# Chorismate Mutase and a Helical Minibinder: A Study in Charge, Packing and Polar Contact

The surface considered here belongs to a bacterial chorismate mutase, an enzyme of aromatic amino acid biosynthesis. The minibinder covers a largely helical face of it. Target residues Glu22, Glu25, Asp26 and Glu30 make this face acidic, with the basic Arg29 set among them. To one side lies a less polar patch around Leu65, Gly66 and Leu68, bordered by Arg64.

Two binder helices do most of the work. From helix 1, Leu2 and Ile5 packed on the less polar patch, Arg12 paired with Glu25, and Ser13 hydrogen-bonded to Arg29. From helix 3, Asp54 paired with Arg29, Lys61 with Glu22 and Asp26, and Lys62 with Glu30, while Phe58 lay across Asp26, Arg29, Glu30 and Gln33.

All structures and outcomes described here are computed; no experiment stands behind them.

Target sequence: MPVRGIRGATTATENTEEAITEATEDLLRELTQLNDLDVPEICFAYFTTTHDLTAEYPAYAARRLGWLEVPLLCGHDMDVTLPNPRGVRMCIRVLLLYNTPRPQSAMRFAYMRGAAAIKSDLESLRATLLP

Starting design: SLKEILYNSMARSLEYLFGVVSKKLAKRYLRLFRKKLSKAKSDKEANRVFNKLDKIVFAMKKKKYAAKEAGILEEAKKELNRMLKKAVKEIEKD

Folding the sequences together gives this model.
Amino acid sequence: MPVRGIRGATTATENTEEAITEATEDLLRELTQLNDLDVPEICFAYFTTTHDLTAEYPAYAARRLGWLEVPLLCGHDMDVTLPNPRGVRMCIRVLLLYNTPRPQSAMRFAYMRGAAAIKSDLESLRATLLP
Amino acid sequence: SLKEILYNSMARSLEYLFGVVSKKLAKRYLRLFRKKLSKAKSDKEANRVFNKLDKIVFAMKKKKYAAKEAGILEEAKKELNRMLKKAVKEIEKD
């Protein structure tokens, strides 16, 4: 069964355990619904936060959704120093690796709350690169 | 246990809706969810029950968030309560 990549992003309202966990949980619920995820087929979930989010591991949200056997890893985003017009503050990102017979083009990504700007930037870039 | 985790997840989502929806209806939905979840015979079935019944609660949570961001939370309360009432009726029908 092939492995597909699924990406998502959201923002937290503040740097607290509760805000980070709640925002991440909702992002994972959105990705689950968009892709009809079956938890045993999730190979790996990798999370990053911007450096302004330090109060909790976003991966903890996956445990609160019952992703008990899924390998999880958290990190911070790479710093892009000044100027960074594409920066999104308080941002939580996830990359899932998922077993599915569906093609990569059928995977649905999610950009929620303040991370909706990321989707807009990707759409603009795609329009420029694909005539 | 997985069922306990899934129950707590649904409970947190419905508690997020307190103050904008009927607490009585929210607690009723949670009880009906727990009943359906208790009948699941495997982790796969438990996840399926959760995913099915979480769809409307998560849609309501997203709608509350969007309404708060737009400064129209009071205007959204009627629709959120209508969504919850409909969801309770649908789960009772199953």
């Amino acid at each position: 069964m092939p492995v597909r990549g699924i990406r998502g992003a959201t923002t937290a309202t503040e740097n607290t355990e509760e805000a980070i966990t709640e925002a991440t949980e909702d992002l994972l619920r959105e990705l689950t619904q968009l892709n009809d995820l079956d938890v045993p087929e999730i190979c790996f979930a990798y999370f990053t936060t911007t450096h302004d989010l330090t109060a909790e591991y976003p991966a903890y949200a996956a445990r609160r959704l019952g992703w008990l056997e899924v390998p999880l890893l958290c990190g911070h985003d790479m710093d892009v120093t000044l100027p960074n017009p594409r920066g999104v503050r308080m941002c939580i990102r996830v990359l899932l690796l998922y077993n599915t017979p569906r093609p990569q083009s059928a995977m649905r990504f999610a950009y929620m709350r303040g991370a909706a700007a990321i989707k807009s930037d990707l759409e603009s870039l795609r329009a420029t690169l694909l005539p | 246990s997985l069922k306990e985790i899934l129950y707590n997840s649904m409970a947190r989502s419905l508690e997020y809706l307190f103050g904008v929806v009927s607490k009585k209806l929210a607690k009723r939905y949670l009880r009906l969810f727990r009943k359906k979840l208790s009948k699941a015979k495997s982790d796969k079935e438990a996840n399926r029950v959760f995913n099915k019944l979480d769809k409307i609660v998560f849609a309501m949570k997203k709608k509350k968030y969007a309404a708060k961001e737009a400064g129209i939370l009071e205007e959204a309360k009627k629709e959120l309560n209508r969504m919850l009432k409909k969801a309770v009726k649908e789960i009772e029908k199953d």

Each variant below was compared with the working design, meaning the best design up to that point.

## 1. R34K/K61R

This variant combined R34K on helix 2 with K61R on helix 3. It was predicted to bind better than the starting design and became the working design. Residue 34 touched no target residue before or after. Lys61 had bridged target Glu22 and Asp26; Arg61 kept only the Asp26 salt bridge, still close to the like charge of Arg29. Elsewhere, Leu2 gained packing on Leu68, Phe50 gained packing on Leu65, and a hydrogen bond to Arg29 passed from Ser13 to Ser9, while Tyr65 lost Arg113. The added nonpolar contact may have helped, but the two substitutions were not separated.

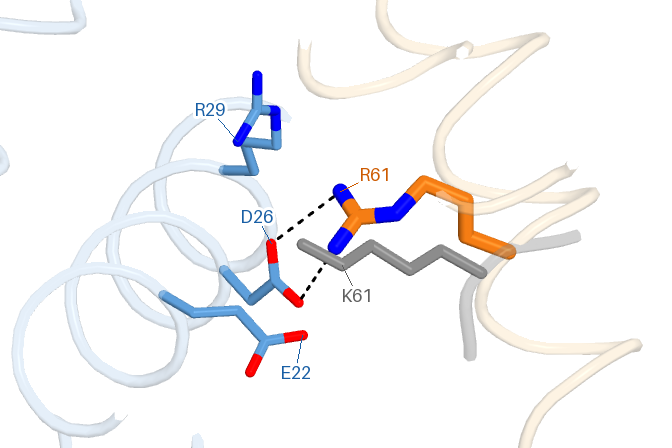
K61R, with the old side chain in gray, the new one in orange and target residues Glu22, Asp26 and Arg29 in blue. Dashes in these pictures mark polar contacts in a single prediction; some don't hold up in repeat predictions, and the text doesn't count them.

## 2. F58H

The substitution F58H, in the middle of helix 3, was predicted to impair binding severely, so the working design stood. Phe58 had packed on target Asp26, Arg29, Glu30 and Gln33. With His58 the model found no dependable placement for the binder, leaving no new contacts to compare. Histidine is smaller and more polar than phenylalanine, so lost packing is a possible cause, though only an inference.

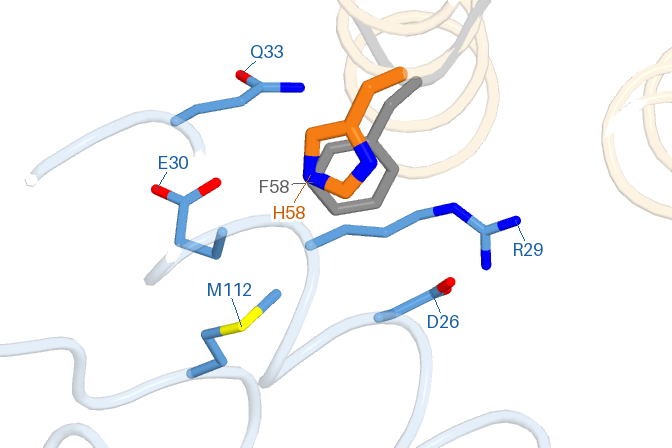
F58H, laid onto the earlier design's pose, near target residues Asp26, Arg29, Glu30 and Gln33.

## 3. I5V/K55F

Here I5V on helix 1 was joined to K55F on helix 3. Predicted affinity was far lower, and the variant was set aside. Ile5 had packed on target Arg64 and Leu68, and Lys55 on Gln33; neither replacement could be placed with confidence. Valine is a shorter side chain than isoleucine and may have filled the patch less well, but the pair does not show which substitution did the harm.

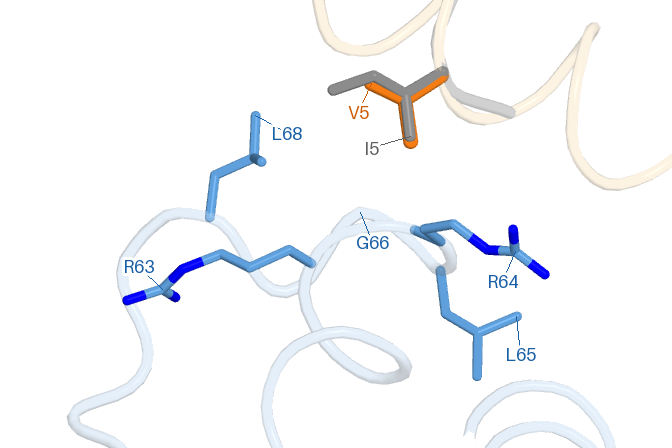
I5V, laid onto the earlier design's pose, near target residues Arg64, Leu65, Gly66 and Leu68.

## 4. S9D

S9D, on helix 1, was far inferior by the score, and the working design was retained. Ser9 had hydrogen-bonded to target Arg29. An aspartate might have been expected to suit that arginine by charge, yet the model gave no trustworthy pose with Asp9. The contacts do not explain the result.

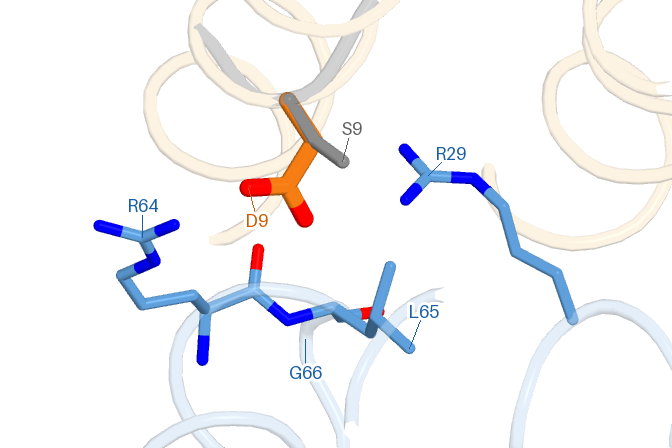
S9D, laid onto the earlier design's pose, near target residues Arg29, Arg64 and Leu65.

## 5. F58K

F58K placed a lysine at the center of helix 3, and the predicted effect was strongly negative. The working design did not change. The phenylalanine's packing on Asp26, Arg29, Glu30 and Gln33 of the target was not replaced by any contact that could be read reliably. Acidic neighbors might welcome a lysine, but it would also bring positive charge toward target Arg29, which is one plausible reason for the loss.

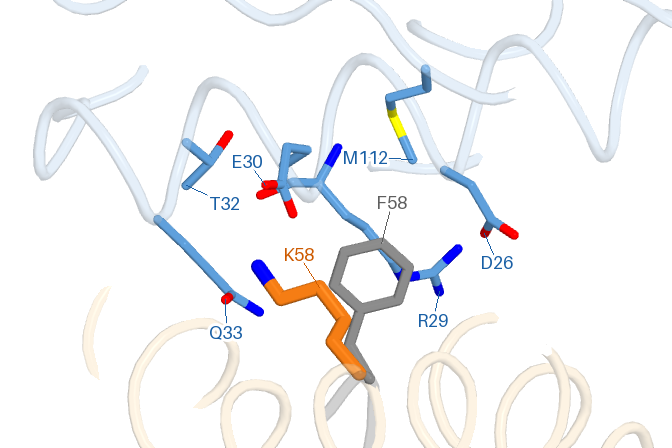
F58K, laid onto the earlier design's pose, near target residues Asp26, Arg29, Glu30 and Gln33.

## 6. L2M/S9M

L2M and S9M, both on helix 1, were introduced together. The variant was predicted to bind far worse and was not carried forward. Leu2 had packed on target Gly66 and Leu68, while Ser9 had hydrogen-bonded to Arg29. Neither methionine was positioned with confidence. Methionine lacks serine's hydroxyl group and so could not restore that hydrogen bond, which may have contributed; the share due to L2M is unknown.

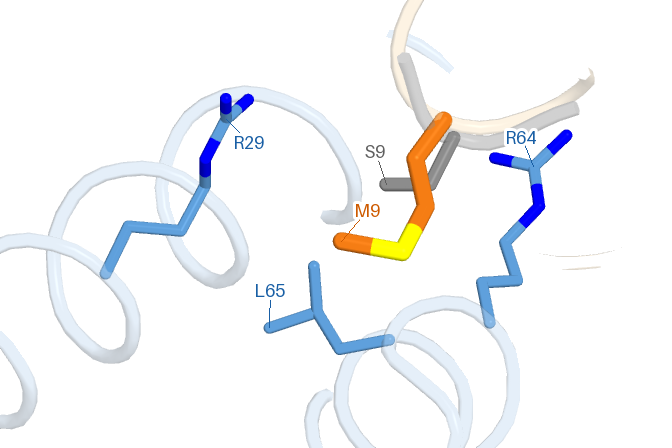
S9M, near target residues Arg29, Arg64 and Leu65.

## 7. I5Y/F58Q

This variant changed both helices, with I5Y on helix 1 and F58Q on helix 3. By the score it was greatly inferior, and the working design remained in place. Ile5 had supplied nonpolar packing against target Arg64 and Leu68, and Phe58 had covered Asp26, Arg29, Glu30 and Gln33. No reliable arrangement emerged for either new residue. Tyrosine is much bulkier than isoleucine and may not have fitted the same space, but the effects of the two substitutions cannot be divided.

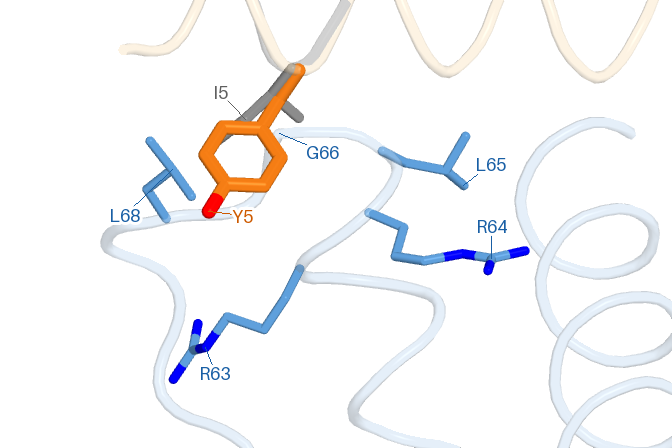
I5Y, laid onto the earlier design's pose, near target residues Arg64, Leu65, Gly66 and Leu68.

## 8. S9A/K62Y

S9A on helix 1 was paired with K62Y on helix 3. Binding was predicted to be impaired by a wide margin, and the variant was dropped. Ser9 had held a hydrogen bond to target Arg29, and Lys62 a salt bridge with Glu30. Alanine cannot make the first through its side chain, nor tyrosine the second, which offers a reasonable but unproven explanation. The model did not commit to a pose, and the pair leaves the main cause open.

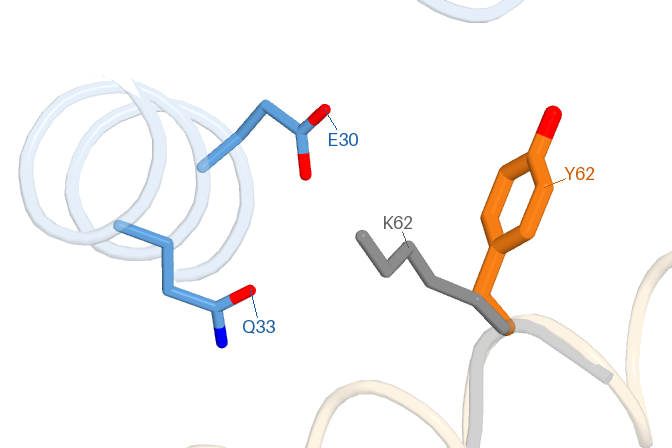
K62Y, laid onto the earlier design's pose, near target residues Glu30 and Gln33.

## 9. S13R/F58Y

S13R on helix 1 accompanied F58Y on helix 3. The predicted effect was negative and large, so the working design was kept. Ser13 had only a marginal contact with target Arg29 at this stage, whereas Phe58 packed on Asp26, Arg29, Glu30 and Gln33. The new side chains had no clear position. An arginine at residue 13 would bring like charge toward Arg29, a possible source of trouble, although F58Y was not tested apart from it.

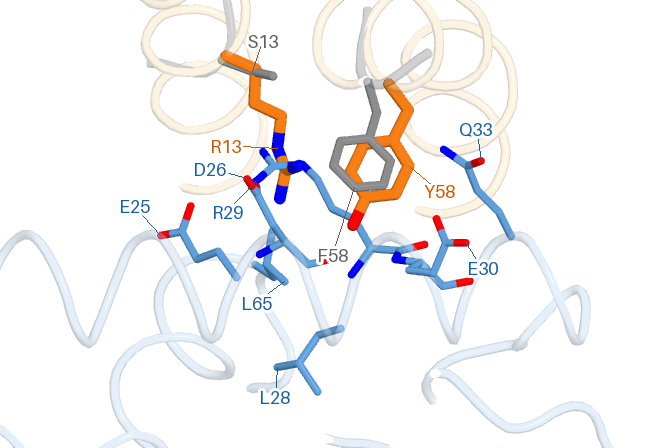
F58Y and S13R, laid onto the earlier design's pose, near target residues Glu25, Asp26, Arg29, Glu30 and Gln33.

## 10. D54Q

D54Q, on helix 3, was predicted to bind far worse, and the design it came from was retained. Asp54 had both packed on target Arg29 and formed a salt bridge with it. Glutamine is polar but uncharged, so it could not keep that salt bridge; this is the likeliest reading of the loss. No confident placement of Gln54 was available to test it.

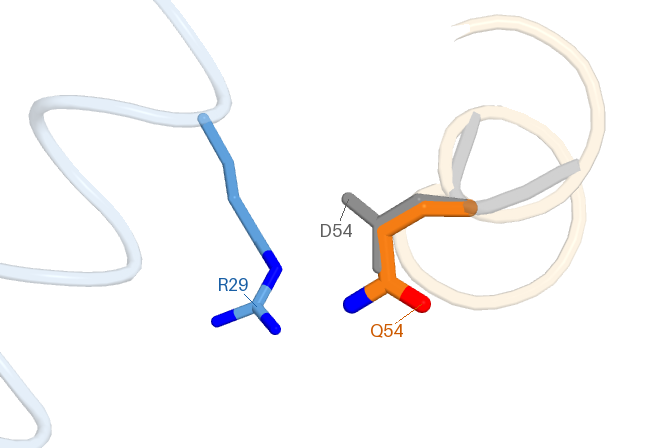
D54Q, laid onto the earlier design's pose, near target residue Arg29.

## 11. L2F/R61H

L2F on helix 1 and R61H on helix 3 were made together. Predicted affinity was much lower, and neither substitution was adopted. Leu2 had packed on target Gly66 and Leu68; Arg61 had formed a salt bridge with Asp26 while lying close to Arg29. The modelled complex was too uncertain to show what replaced them. Histidine carries positive charge less dependably than arginine, which may have weakened the pairing with Asp26, but L2F could equally be responsible.

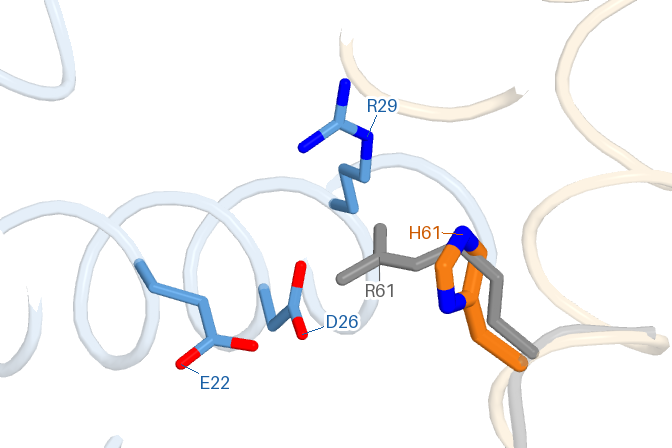
R61H, laid onto the earlier design's pose, near target residues Glu22, Asp26 and Arg29.

## 12. I5M

I5M, tested alone on helix 1, was predicted to impair binding severely, and Ile5 stayed. This time the contacts could be followed. Ile5 had packed on target Arg64 and Leu68; Met5 packed on Arg63 and Leu68 instead. Ser9 also lost its hydrogen bond to Arg29. Methionine is more flexible than isoleucine and may have held the patch less firmly, though so modest a change in contacts does not fully account for so large a predicted loss.

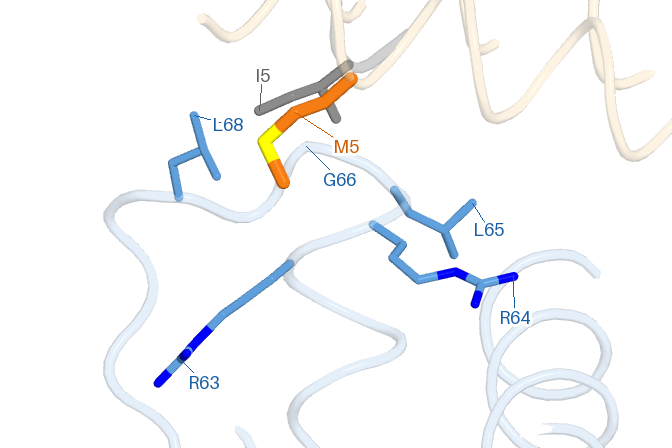
I5M, near target residues Arg63, Arg64, Leu65 and Leu68.

## 13. L6M/D54Q

L6M on helix 1 was combined with D54Q on helix 3. The variant was far inferior by the score, and the working design went on unaltered. Leu6 had made only slight contact with target Leu65 and Gly66, while Asp54 paired with Arg29. Neither replacement was confidently placed. Loss of the negative charge at residue 54 again seems a fair inference, since D54Q alone had fared just as poorly; the effect of L6M remains hidden.

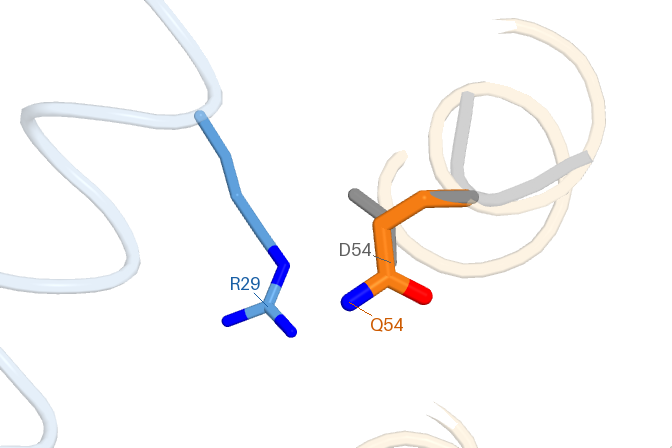
D54Q in the variant that also carries L6M, laid onto the earlier design's pose, near target residue Arg29.

## 14. K44R

K44R, on helix 3, was predicted to improve binding and was carried forward as the new working design. Lys44 had formed a salt bridge with target Asp38. Arg44 kept it, added a second with Glu41, and packed on Pro40. Elsewhere, Tyr16 gained a hydrogen bond to Glu22 and Arg48 a salt bridge with Asp38. Arginine's broad, charged end group probably suits this acidic corner better than lysine's smaller one.

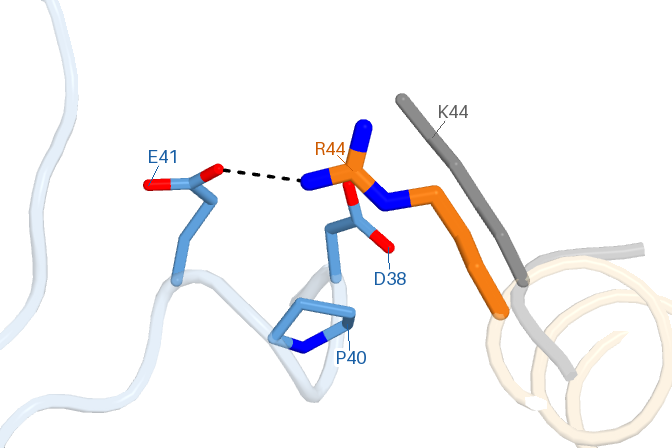
K44R, near target residues Asp38, Pro40 and Glu41.

## 15. D54G

D54G removed the side chain at this helix 3 position, and the predicted effect was strongly negative. The working design was unchanged. Asp54 had packed on target Arg29 and bridged it by charge. Glycine has no side chain with which to do either, the simplest explanation on offer, although the pose was too uncertain to confirm it.

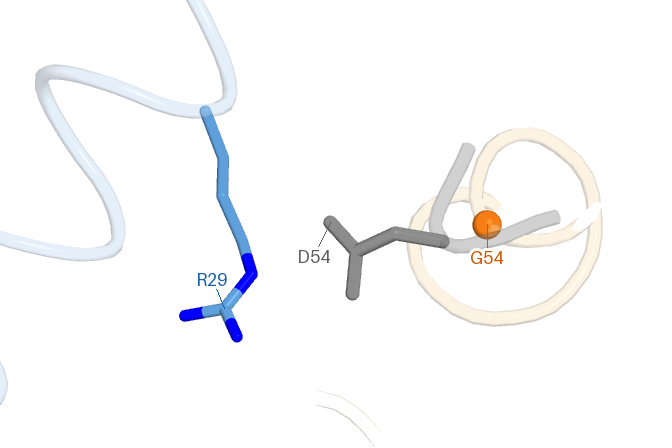
D54G, laid onto the earlier design's pose, near target residue Arg29.

## 16. S9Y/R61D

S9Y on helix 1 was coupled with R61D on helix 3. It was predicted to bind far worse and was discarded. Ser9 had hydrogen-bonded to target Arg29, and Arg61 had paired with Asp26. No firm pose was obtained. An aspartate at residue 61 would set negative charge against Asp26, probably unfavorably, but the bulky tyrosine at residue 9 may also have played a part.

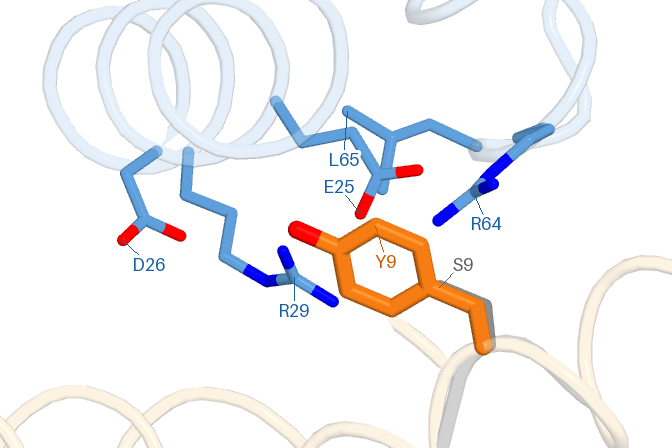
S9Y, laid onto the earlier design's pose, near target residues Glu25, Asp26, Arg29, Arg64 and Leu65.

## 17. N47H/F58H

N47H and F58H put two histidines on helix 3. The variant was predicted to bind better and became the working design. Asn47 had packed on target Val39; His47 kept that contact, packed on Gly66 as well, and hydrogen-bonded to its backbone. His58 retained the phenylalanine's packing on Asp26, Arg29 and Glu30 and added hydrogen bonds to both the side chain and the backbone of Glu30. Ser13 took over from Ser9 in hydrogen-bonding to Arg29, and Arg61 regained Glu22, while Leu2 lost Leu68 and Tyr16 lost Glu22. The new polar contacts plausibly outweighed these losses. F58H had failed by prediction in an earlier background, before K44R and without N47H; what made the difference was not isolated.

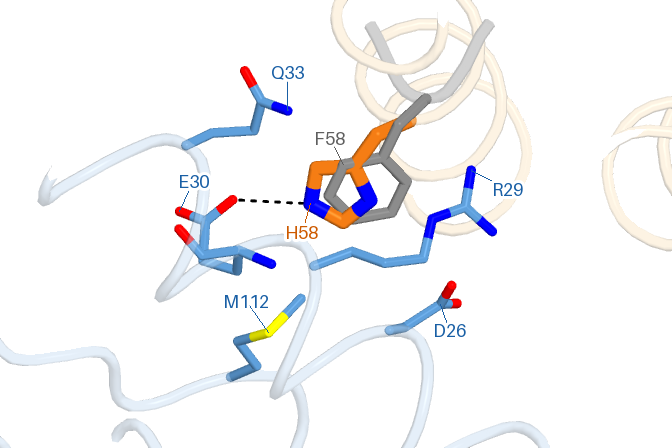
F58H, near target residues Asp26, Arg29, Glu30 and Gln33.

## 18. R12E/R44E

R12E on helix 1 and R44E on helix 3 each reversed a charge. Predicted affinity was far lower, and both arginines were kept. Arg12 had paired with target Glu25 and packed on Arg64; Arg44 had paired with Asp38 and Glu41 and packed on Asp38 and Pro40. In the variant the binder adopted a different pose, and neither glutamate held a steady target contact. Repulsion from the target's acidic residues is the probable reason, though the two reversals were not tested separately.

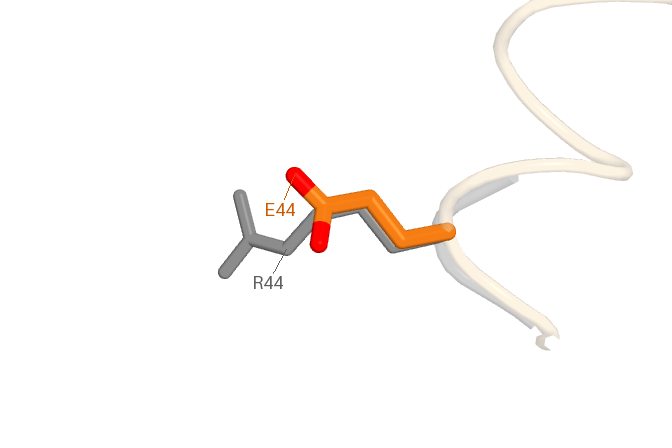
R44E, with the old binder laid onto the new pose, where no target residue lies close enough to be drawn.

## The resulting design

The best design was the N47H/F58H variant, which also carried R34K, K61R and K44R. It was predicted to bind far better than the starting design, with a confidently modelled interface.

Final design: SLKEILYNSMARSLEYLFGVVSKKLAKRYLRLFKKKLSKAKSDREAHRVFNKLDKIVHAMRKKKYAAKEAGILEEAKKELNRMLKKAVKEIEKD

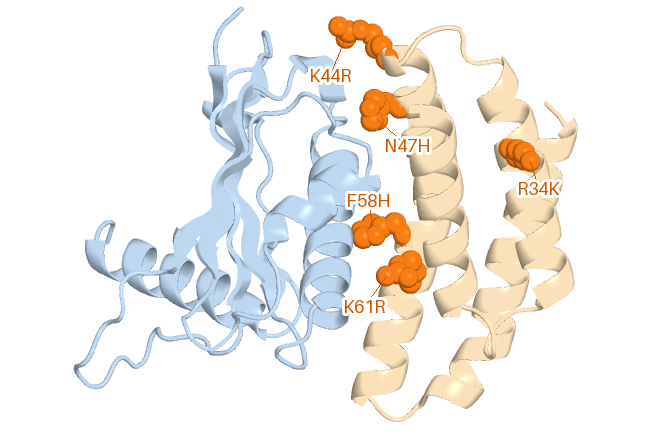
The whole final complex, with the target in pale blue, the binder in pale orange and the side chains that differ from the start as orange spheres.

## What this target wants from a binder

The predictions favor a binder that answers the target's charges one by one. Positive side chains belong opposite its acidic residues: Arg12 by Glu25, Arg44 by Asp38 and Glu41, Arg48 by Asp38, Arg61 by Glu22 and Asp26, and Lys62 by Glu30. At residue 44, arginine was preferred to lysine in a clean comparison. The other substitutions away from positive charge, at residues 12, 61 and 62, fared badly only in combinations, so their individual costs remain uncertain.

Arg29 of the target calls for the opposite. Asp54 is the best supported choice there, since glutamine and glycine were each predicted to be much worse on their own. A small hydroxyl side chain at residues 9 and 13 also appears useful, with either serine able to hydrogen-bond to Arg29. Aspartate at residue 9 was nevertheless disfavored, so matching charge alone is not enough.

The less polar patch favors Ile5, and even methionine there was predicted to be costly. Leu2 is best left alone, though its replacements were tested only alongside other changes.

Residue 58 depends on its surroundings. Phenylalanine served well at first, lysine was disfavored, and histidine was favored only in the later background, together with His47. The predictions therefore support this pair of histidines as a unit, reaching Glu30 and Gly66, rather than either one as a general remedy.